# Minibinder substitutions against a DUF5615 domain-containing protein

The target is a bacterial DUF5615 domain-containing protein.

Target sequence: MLSLYFDEDSMDQALIIALRARGVDVISAADAEMLGVSDLEQLDYAKSQKRVLFSFNRRDFYRLHGQYLAKGKSHQGIILAKQQRYSIGQQLRQVLEVLNSKSEATMINNIVFLS

Starting binder sequence: SYMAELLMIASNLENFANGQDDPEIKDYHRDQAKEIIDHLAAAGMSPEEAKLGDQIMEAFKDQDTPEGIEEIAKLKYKLAKVIREKVARLAAQ

The two are predicted to dock like this:
Amino acid sequence: MLSLYFDEDSMDQALIIALRARGVDVISAADAEMLGVSDLEQLDYAKSQKRVLFSFNRRDFYRLHGQYLAKGKSHQGIILAKQQRYSIGQQLRQVLEVLNSKSEATMINNIVFLS
Amino acid sequence: SYMAELLMIASNLENFANGQDDPEIKDYHRDQAKEIIDHLAAAGMSPEEAKLGDQIMEAFKDQDTPEGIEEIAKLKYKLAKVIREKVARLAAQ
């Protein structure tokens, strides 16, 4: 099962607790002592930990994904969601579907949009 | 590996298509499409793939309409399908 990193702007404690209760290995920017670092640094940190980055900051991470493609730079995968669009239960189910359908190999250098 | 690169490209096209109607990231869709098509070109393009790549980039002229958004997404899915068929043929060798 994929491991997750929640960036600084996306540390929804209820969602993190719910994922951990389902056995998902999740760390946040706070857990990793990555508060106040750039989006680029957080994405590279997530890669160093073999973790897929989860974020509500869809604009900035979509832009970074394109920059990584252009430079031939690698990341461990990105999941983008809409903040406060869905209940915690709906968000939990959407994340679990990605984790159950994707492997580490299929997530590398990919970006997934949750509805 | 070569097949892993092709699968990454196909997956990105499908994922970009899924987000094609998202206004928050609208300004980046064309640049991202160009980047992933350039990756395919570097990996090796068939004439069919090159034609679909050109059709995707042309379709962005209509990206501000619902019909244009749908057409771009449809073409991205179509290119991804062609790439996945190529991977399937390579895997069968």

Every structure and outcome here is a computational prediction, and none has been confirmed by experiment.

## N12H

The N12H variant is predicted to bind far more weakly than the starting design, our first parent sequence. From the binder's first helix, N12 hydrogen bonds to target H65, N110 and the backbone of N109. With histidine there, the binder cannot be placed reliably, perhaps because the larger ring cannot reproduce the geometry of the small amide. N12 stays.

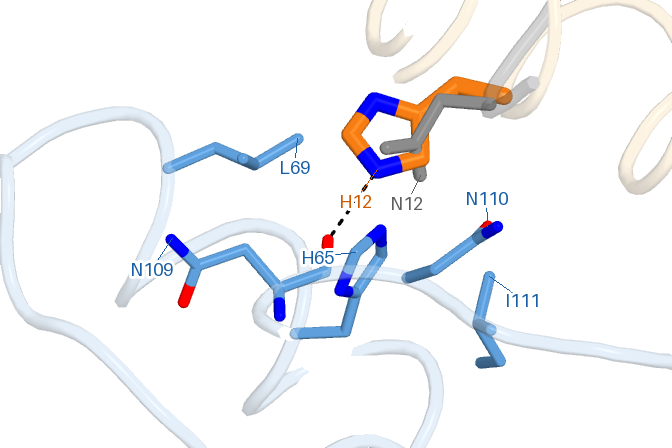
N12H beside target H65, N109, N110 and I111, with the old side chain in gray, the new one in orange and target residues in blue. Throughout, dashed lines are the polar contacts of just the one model drawn; a bond that most other predictions lack is treated as absent in the text.

## N15A and G19F

Together, N15A and G19F are predicted to stabilize binding greatly. In the first helix, A15 still rests against target I111, but gives up asparagine's hydrogen bond to that backbone and its contact with V112. A turn further on, F19 packs against target F113, which glycine only grazed. The added aromatic surface plausibly outweighs the loss, though neither substitution is tested alone. Both enter the parent sequence.

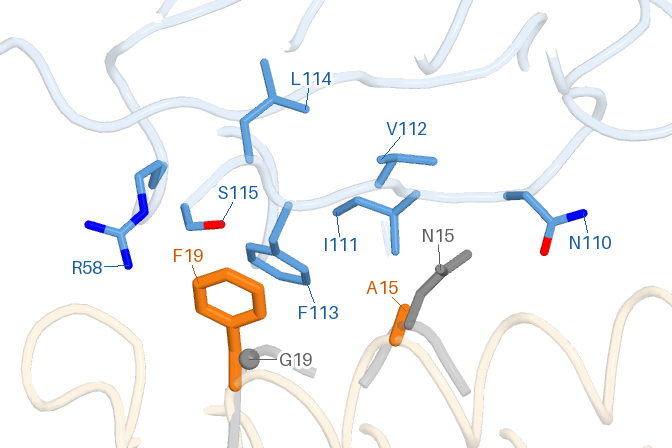
N15A and G19F with target R58 and the stretch from N110 to S115.

## F16Y

F16Y is classed as affinity-enhancing in the prediction. This first-helix ring keeps its place against target Y62 and H65, regains a contact with I111 lost in the previous step, and adds a hydrogen bond to H65. Tyrosine seems suited to a site offering both ring packing and a polar partner.

Other contacts adjust too. Binder N12 trades its hydrogen bond to target H65 for one to the I111 backbone, binder D22 gains a salt bridge to target K82, and the second helix loosens its hold on target L69. Y16 is carried forward.

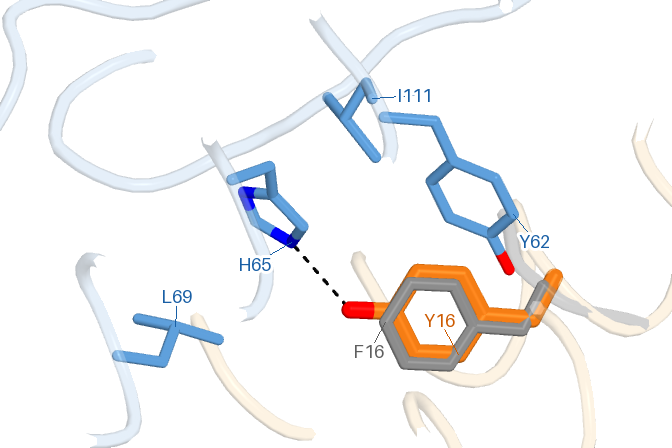
F16Y among target Y62, H65, L69 and I111.

## E24D and Q32E

The pairing of E24D with Q32E seems binding-neutral as modelled. In the binder's loop, the shorter D24 preserves the salt bridge to target R58 and the backbone hydrogen bond to R59. In the second helix, E32 still lies against target Y62 but loses glutamine's hydrogen bonds to the Y62 and G66 backbones, as expected of a carboxylate with no donor. Those bonds may count for little, or a new one from binder Y28 to target R59 may compensate. The parent sequence is unchanged.

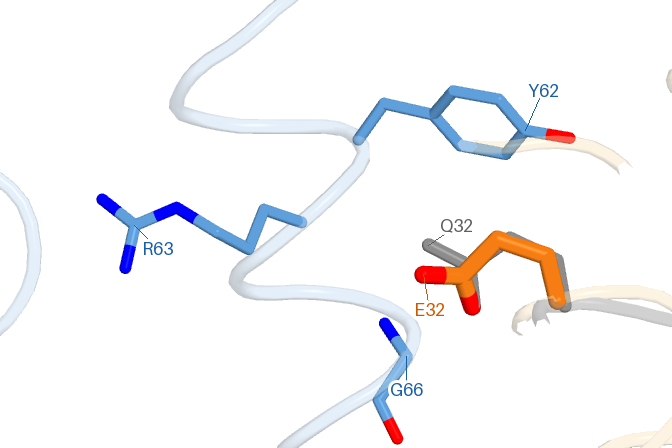
Q32E beside target Y62, R63 and G66.

## Y16V

The Y16V variant is expected to bind much more weakly than the parent sequence. Tyrosine spans target Y62, H65 and I111, and the valine version has no dependable binding mode. A short, branched side chain probably cannot fill that space, has no hydroxyl to offer H65, and sits less comfortably in a helix. Y16 is kept.

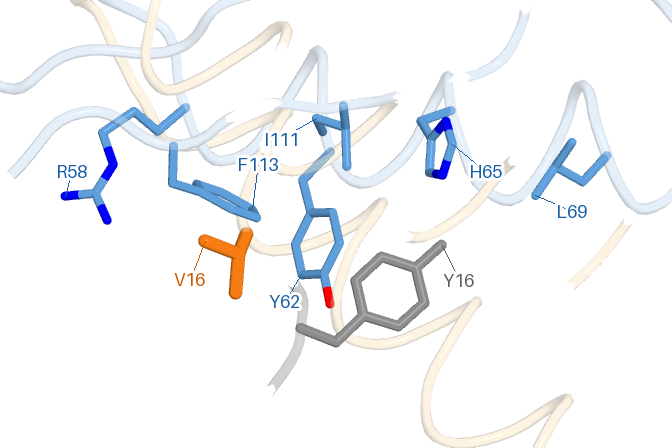
Y16V laid onto the parent's pose, near target Y62, H65, L69 and I111.

## E24W and H29M

For E24W with H29M, the computed verdict is strongly destabilizing for binding. Tryptophan removes the loop charge that pairs with target R58, while methionine replaces a second-helix histidine that both touches and hydrogen bonds to target Y62. No convincing complex emerges, and either substitution, or both, could be responsible. Neither is retained.

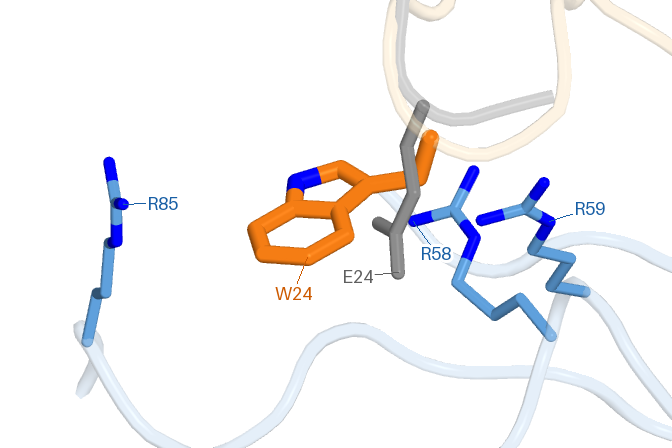
E24W with target R58, R59 and R85.

## I25W

I25W ranks as sharply affinity-reducing in the prediction. The loop isoleucine nestles among target R58, Y62 and F113. Tryptophan keeps R58 and Y62 but meets R59 in place of F113, and binder F19 and E24 lose their packing against target S115 and R59, respectively. Although some contacts form elsewhere, the likely reading is that the indole is too bulky and disturbs its neighbours. I25 stays.

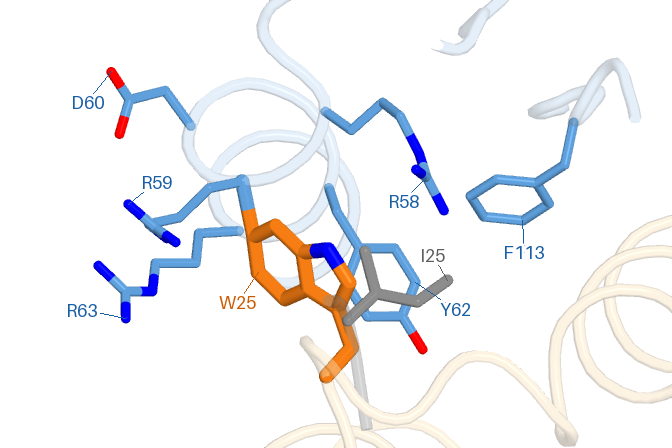
I25W among target R58, R59, Y62 and F113.

## E35A

E35A looks helpful to predicted binding. The second-helix glutamate lies against target L69 and A70 and hydrogen bonds to the A70 backbone, whereas alanine simply touches A70. The contacts therefore do not explain the gain. Alanine's preference for helices, or the removal of a charge beside a nonpolar patch, may contribute. A35 joins the parent sequence.

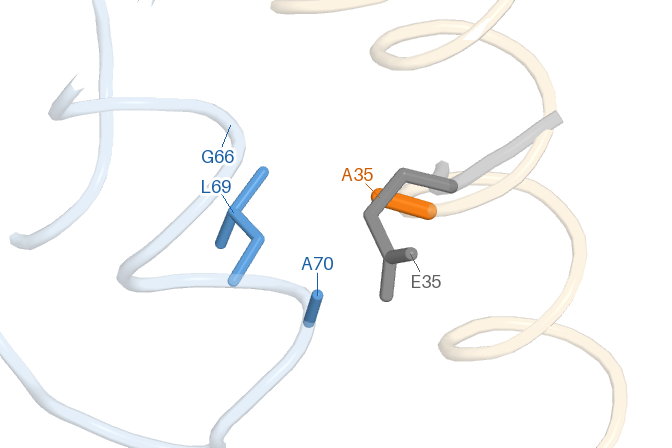
E35A beside target G66, L69 and A70.

## H39R

The H39R variant is predicted to bind more strongly than the parent sequence. By this stage H39, further along the second helix, only brushes target L69. Arginine lies against that leucine and hydrogen bonds to its backbone, restoring interactions that histidine made in the starting design. Its long, flexible chain tipped with donors probably reaches the site more easily. R39 is carried forward.

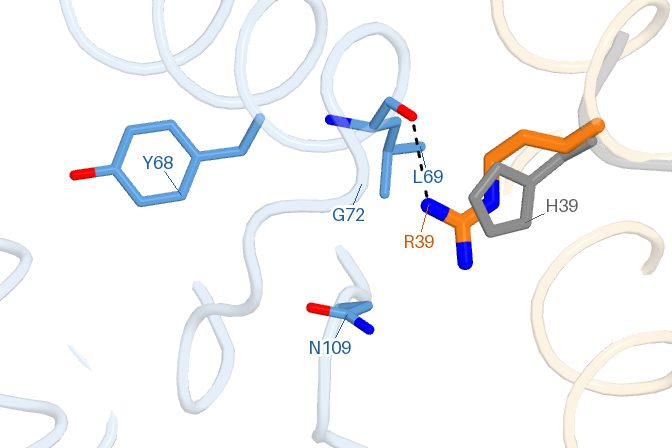
H39R with target Y68, L69, G72 and N109.

## M8L

M8L is predicted to destabilize binding severely. From the first helix, methionine reaches both L69 and N109 of the target, while leucine reaches only N109. Nearby, binder N12 exchanges its hydrogen bonds to the target's N109 and I111 backbones for one to N110, and binder Y16 loses target I111. Hydrophobicity alone appears insufficient here, and methionine's unbranched length may help keep the helix seated. M8 remains.

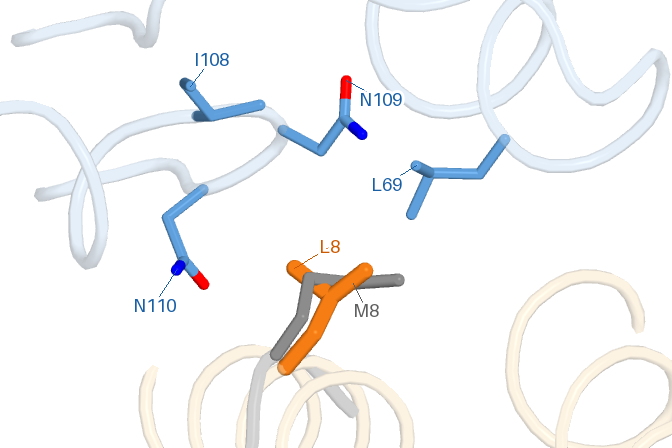
M8L near target L69, I108, N109 and N110.

## Y28S

The prediction puts Y28S in the strongly affinity-reducing class. The second-helix tyrosine lies across target R59, Y62 and R63, but serine finds no lasting partner. The binder also shifts, separating its Y16 from target I111, its F19 from target S115 and its D22 from target K82. The penalty may owe more to this wider rearrangement than to the missing ring. Y28 is kept.

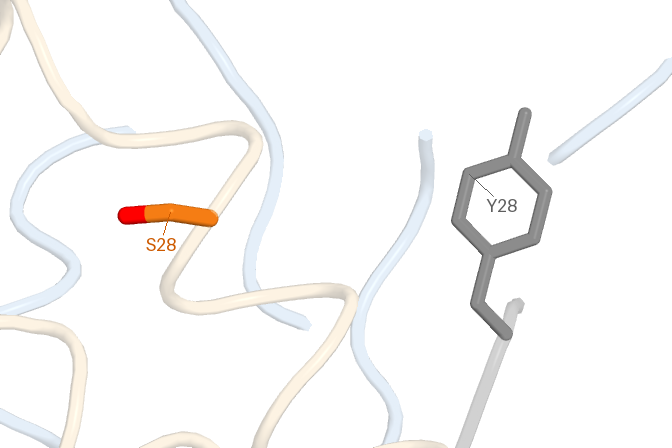
Y28S with the parent binder laid onto the new pose and no target residue near enough to draw.

## Y16E and Q32E

Combining Y16E with Q32E seems to hurt modelled binding badly, and leaves no trustworthy placement for the binder. E16 puts a charge where a ring packed against target Y62, H65 and I111, and E32 lacks the amide that bonded to the target backbone. Since Q32E was tolerated alongside E24D, and valine at binder position 16 also fared poorly, Y16E is the likelier cause, though it is not isolated. Neither substitution is adopted.

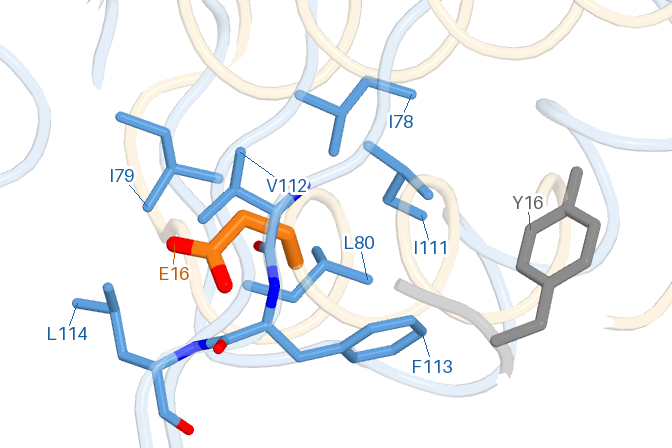
Y16E laid onto the parent's pose, with target I78 to L80 and I111 to L114.

## Y28A

The Y28A variant is expected to bind about as well as the parent sequence. Alanine still touches target Y62 while giving up R59 and R63, and binder E24 no longer packs against target R59. The ring thus looks dispensable, so its absence alone cannot account for the serine result. Alanine may get by because it is nonpolar and supports the helix better than serine does. With no clear gain, Y28 stays.

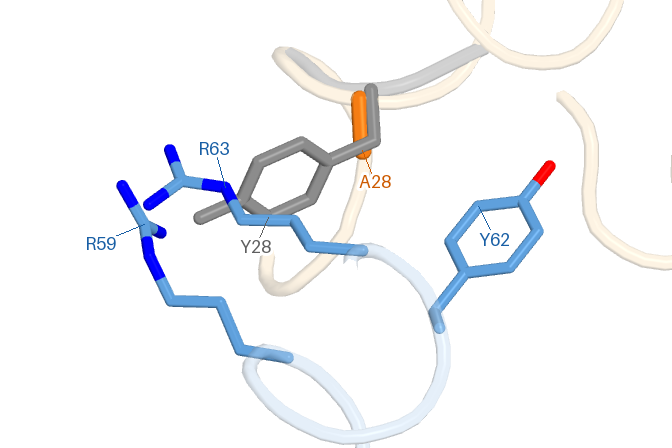
Y28A beside target R59, Y62 and R63.

## N12H in the current parent sequence

In this background, the computed verdict on N12H is again strongly destabilizing for binding. N12 now hydrogen bonds to the backbones of target N109 and I111, and histidine once more leaves the binder without a reliable position. Backbone partners have little freedom to accommodate a different shape, which may explain why asparagine is preferred in both settings. N12 is retained.

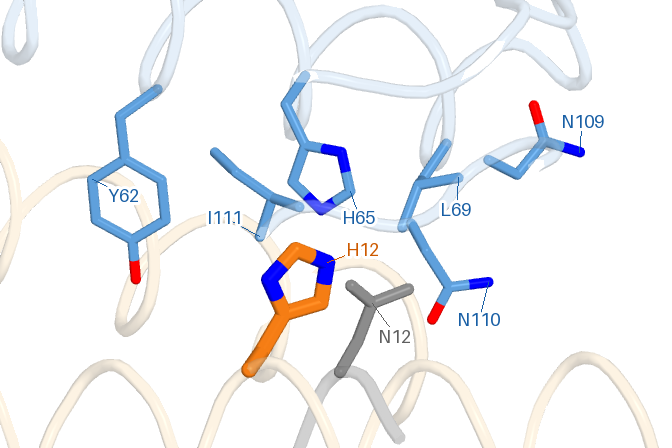
N12H laid onto the parent's pose, near target H65, N109, N110 and I111.

## R39K

R39K comes out as markedly affinity-reducing in the prediction. Lysine loses both the packing and the backbone hydrogen bond at target L69 and bonds to target N110 instead, while binder A35 parts from target A70. Because the positive charge is conserved, arginine's advantage probably lies in its reach and the geometry of its guanidinium group. R39 stays.

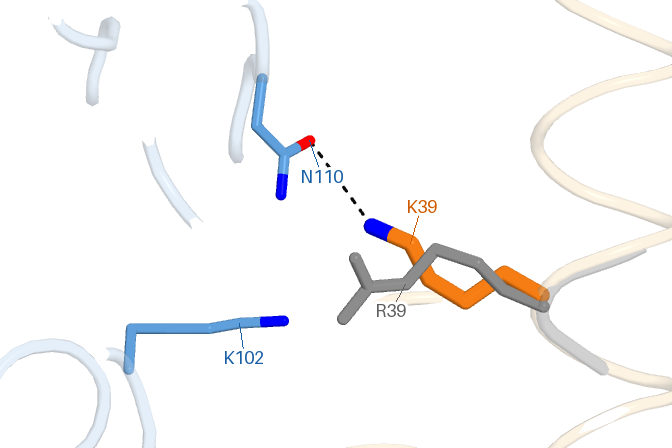
R39K with the parent binder laid onto the new pose, showing target K102 and N110.

## R39F

R39F looks very damaging to predicted binding. Phenylalanine could in principle pack against target L69, but its rigid side chain cannot donate arginine's hydrogen bond to that backbone. No well-defined complex is obtained, so this explanation is tentative. The parent sequence keeps R39.

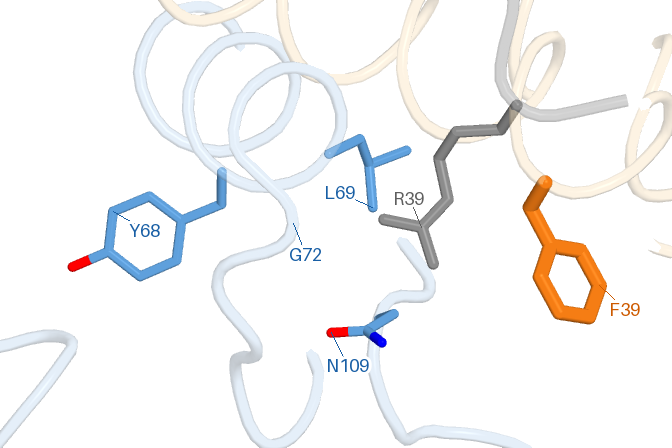
R39F laid onto the parent's pose, beside target Y68, L69, G72 and N109.

## Q32Y

The Q32Y variant is expected to bind far more weakly than the parent sequence. Tyrosine spreads over target Y62, R63 and G66, replacing glutamine's backbone hydrogen bonds with one to the R63 backbone. Across the interface, binder M8 loses target L69, and binder N12 and Y16 both lose target I111. Since glutamate, close to glutamine in size, was tolerated alongside E24D, the trouble may be bulk that levers the first helix out of position. Q32 remains.

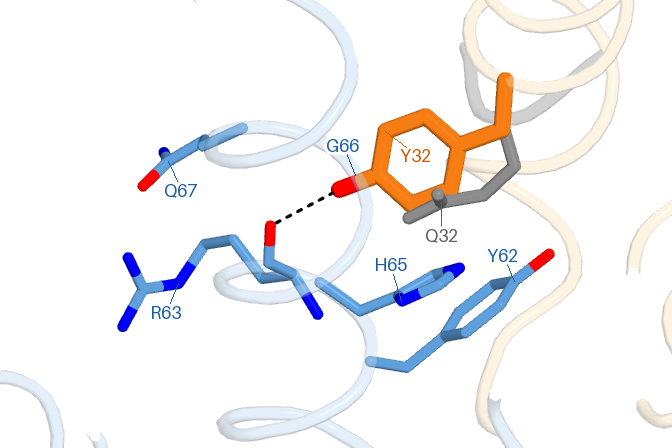
Q32Y among target Y62, R63, H65, G66 and Q67.

## The resulting design and the target's preferences

The highest-ranked design carries N15A, F16Y, G19F, E35A and H39R, and is predicted to bind far better than the starting design.

Final binder sequence: SYMAELLMIASNLEAYANFQDDPEIKDYHRDQAKAIIDRLAAAGMSPEEAKLGDQIMEAFKDQDTPEGIEEIAKLKYKLAKVIREKVARLAAQ

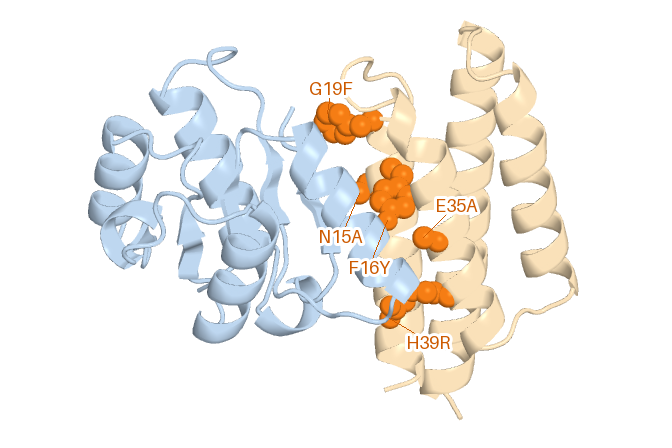
The whole final complex, with the target in pale blue, the binder in pale orange and side chains that differ from the start as orange spheres.

Along the binder's first helix, the predictions favor a flexible methionine at 8 to span target L69 and N109, and a compact asparagine at 12 to meet the N109 and I111 backbones. Position 16 suits an aromatic ring, preferably tyrosine, against target Y62, H65 and I111. Phenylalanine at 19, tested only together with alanine at 15, covers target F113 and S115.

In the loop, they favor acidic residues at 22 and 24 facing target R58, R59 and K82, with a moderately sized isoleucine at 25. In the second helix, binder Y28, H29 and Q32 gather around target Y62, although alanine serves about as well at 28. A small alanine at 35 rests on target A70, and arginine at 39 supplies both packing and a hydrogen bond to the backbone of target L69.

The predictions argue against bulky rings at binder positions 25 and 32, histidine at 12, loss of the ring at 16, serine at 28, phenylalanine at 39, and E24W combined with H29M. Even the conservative M8L and R39K carry large predicted costs, suggesting that this surface is sensitive to side-chain reach and shape as well as chemical class.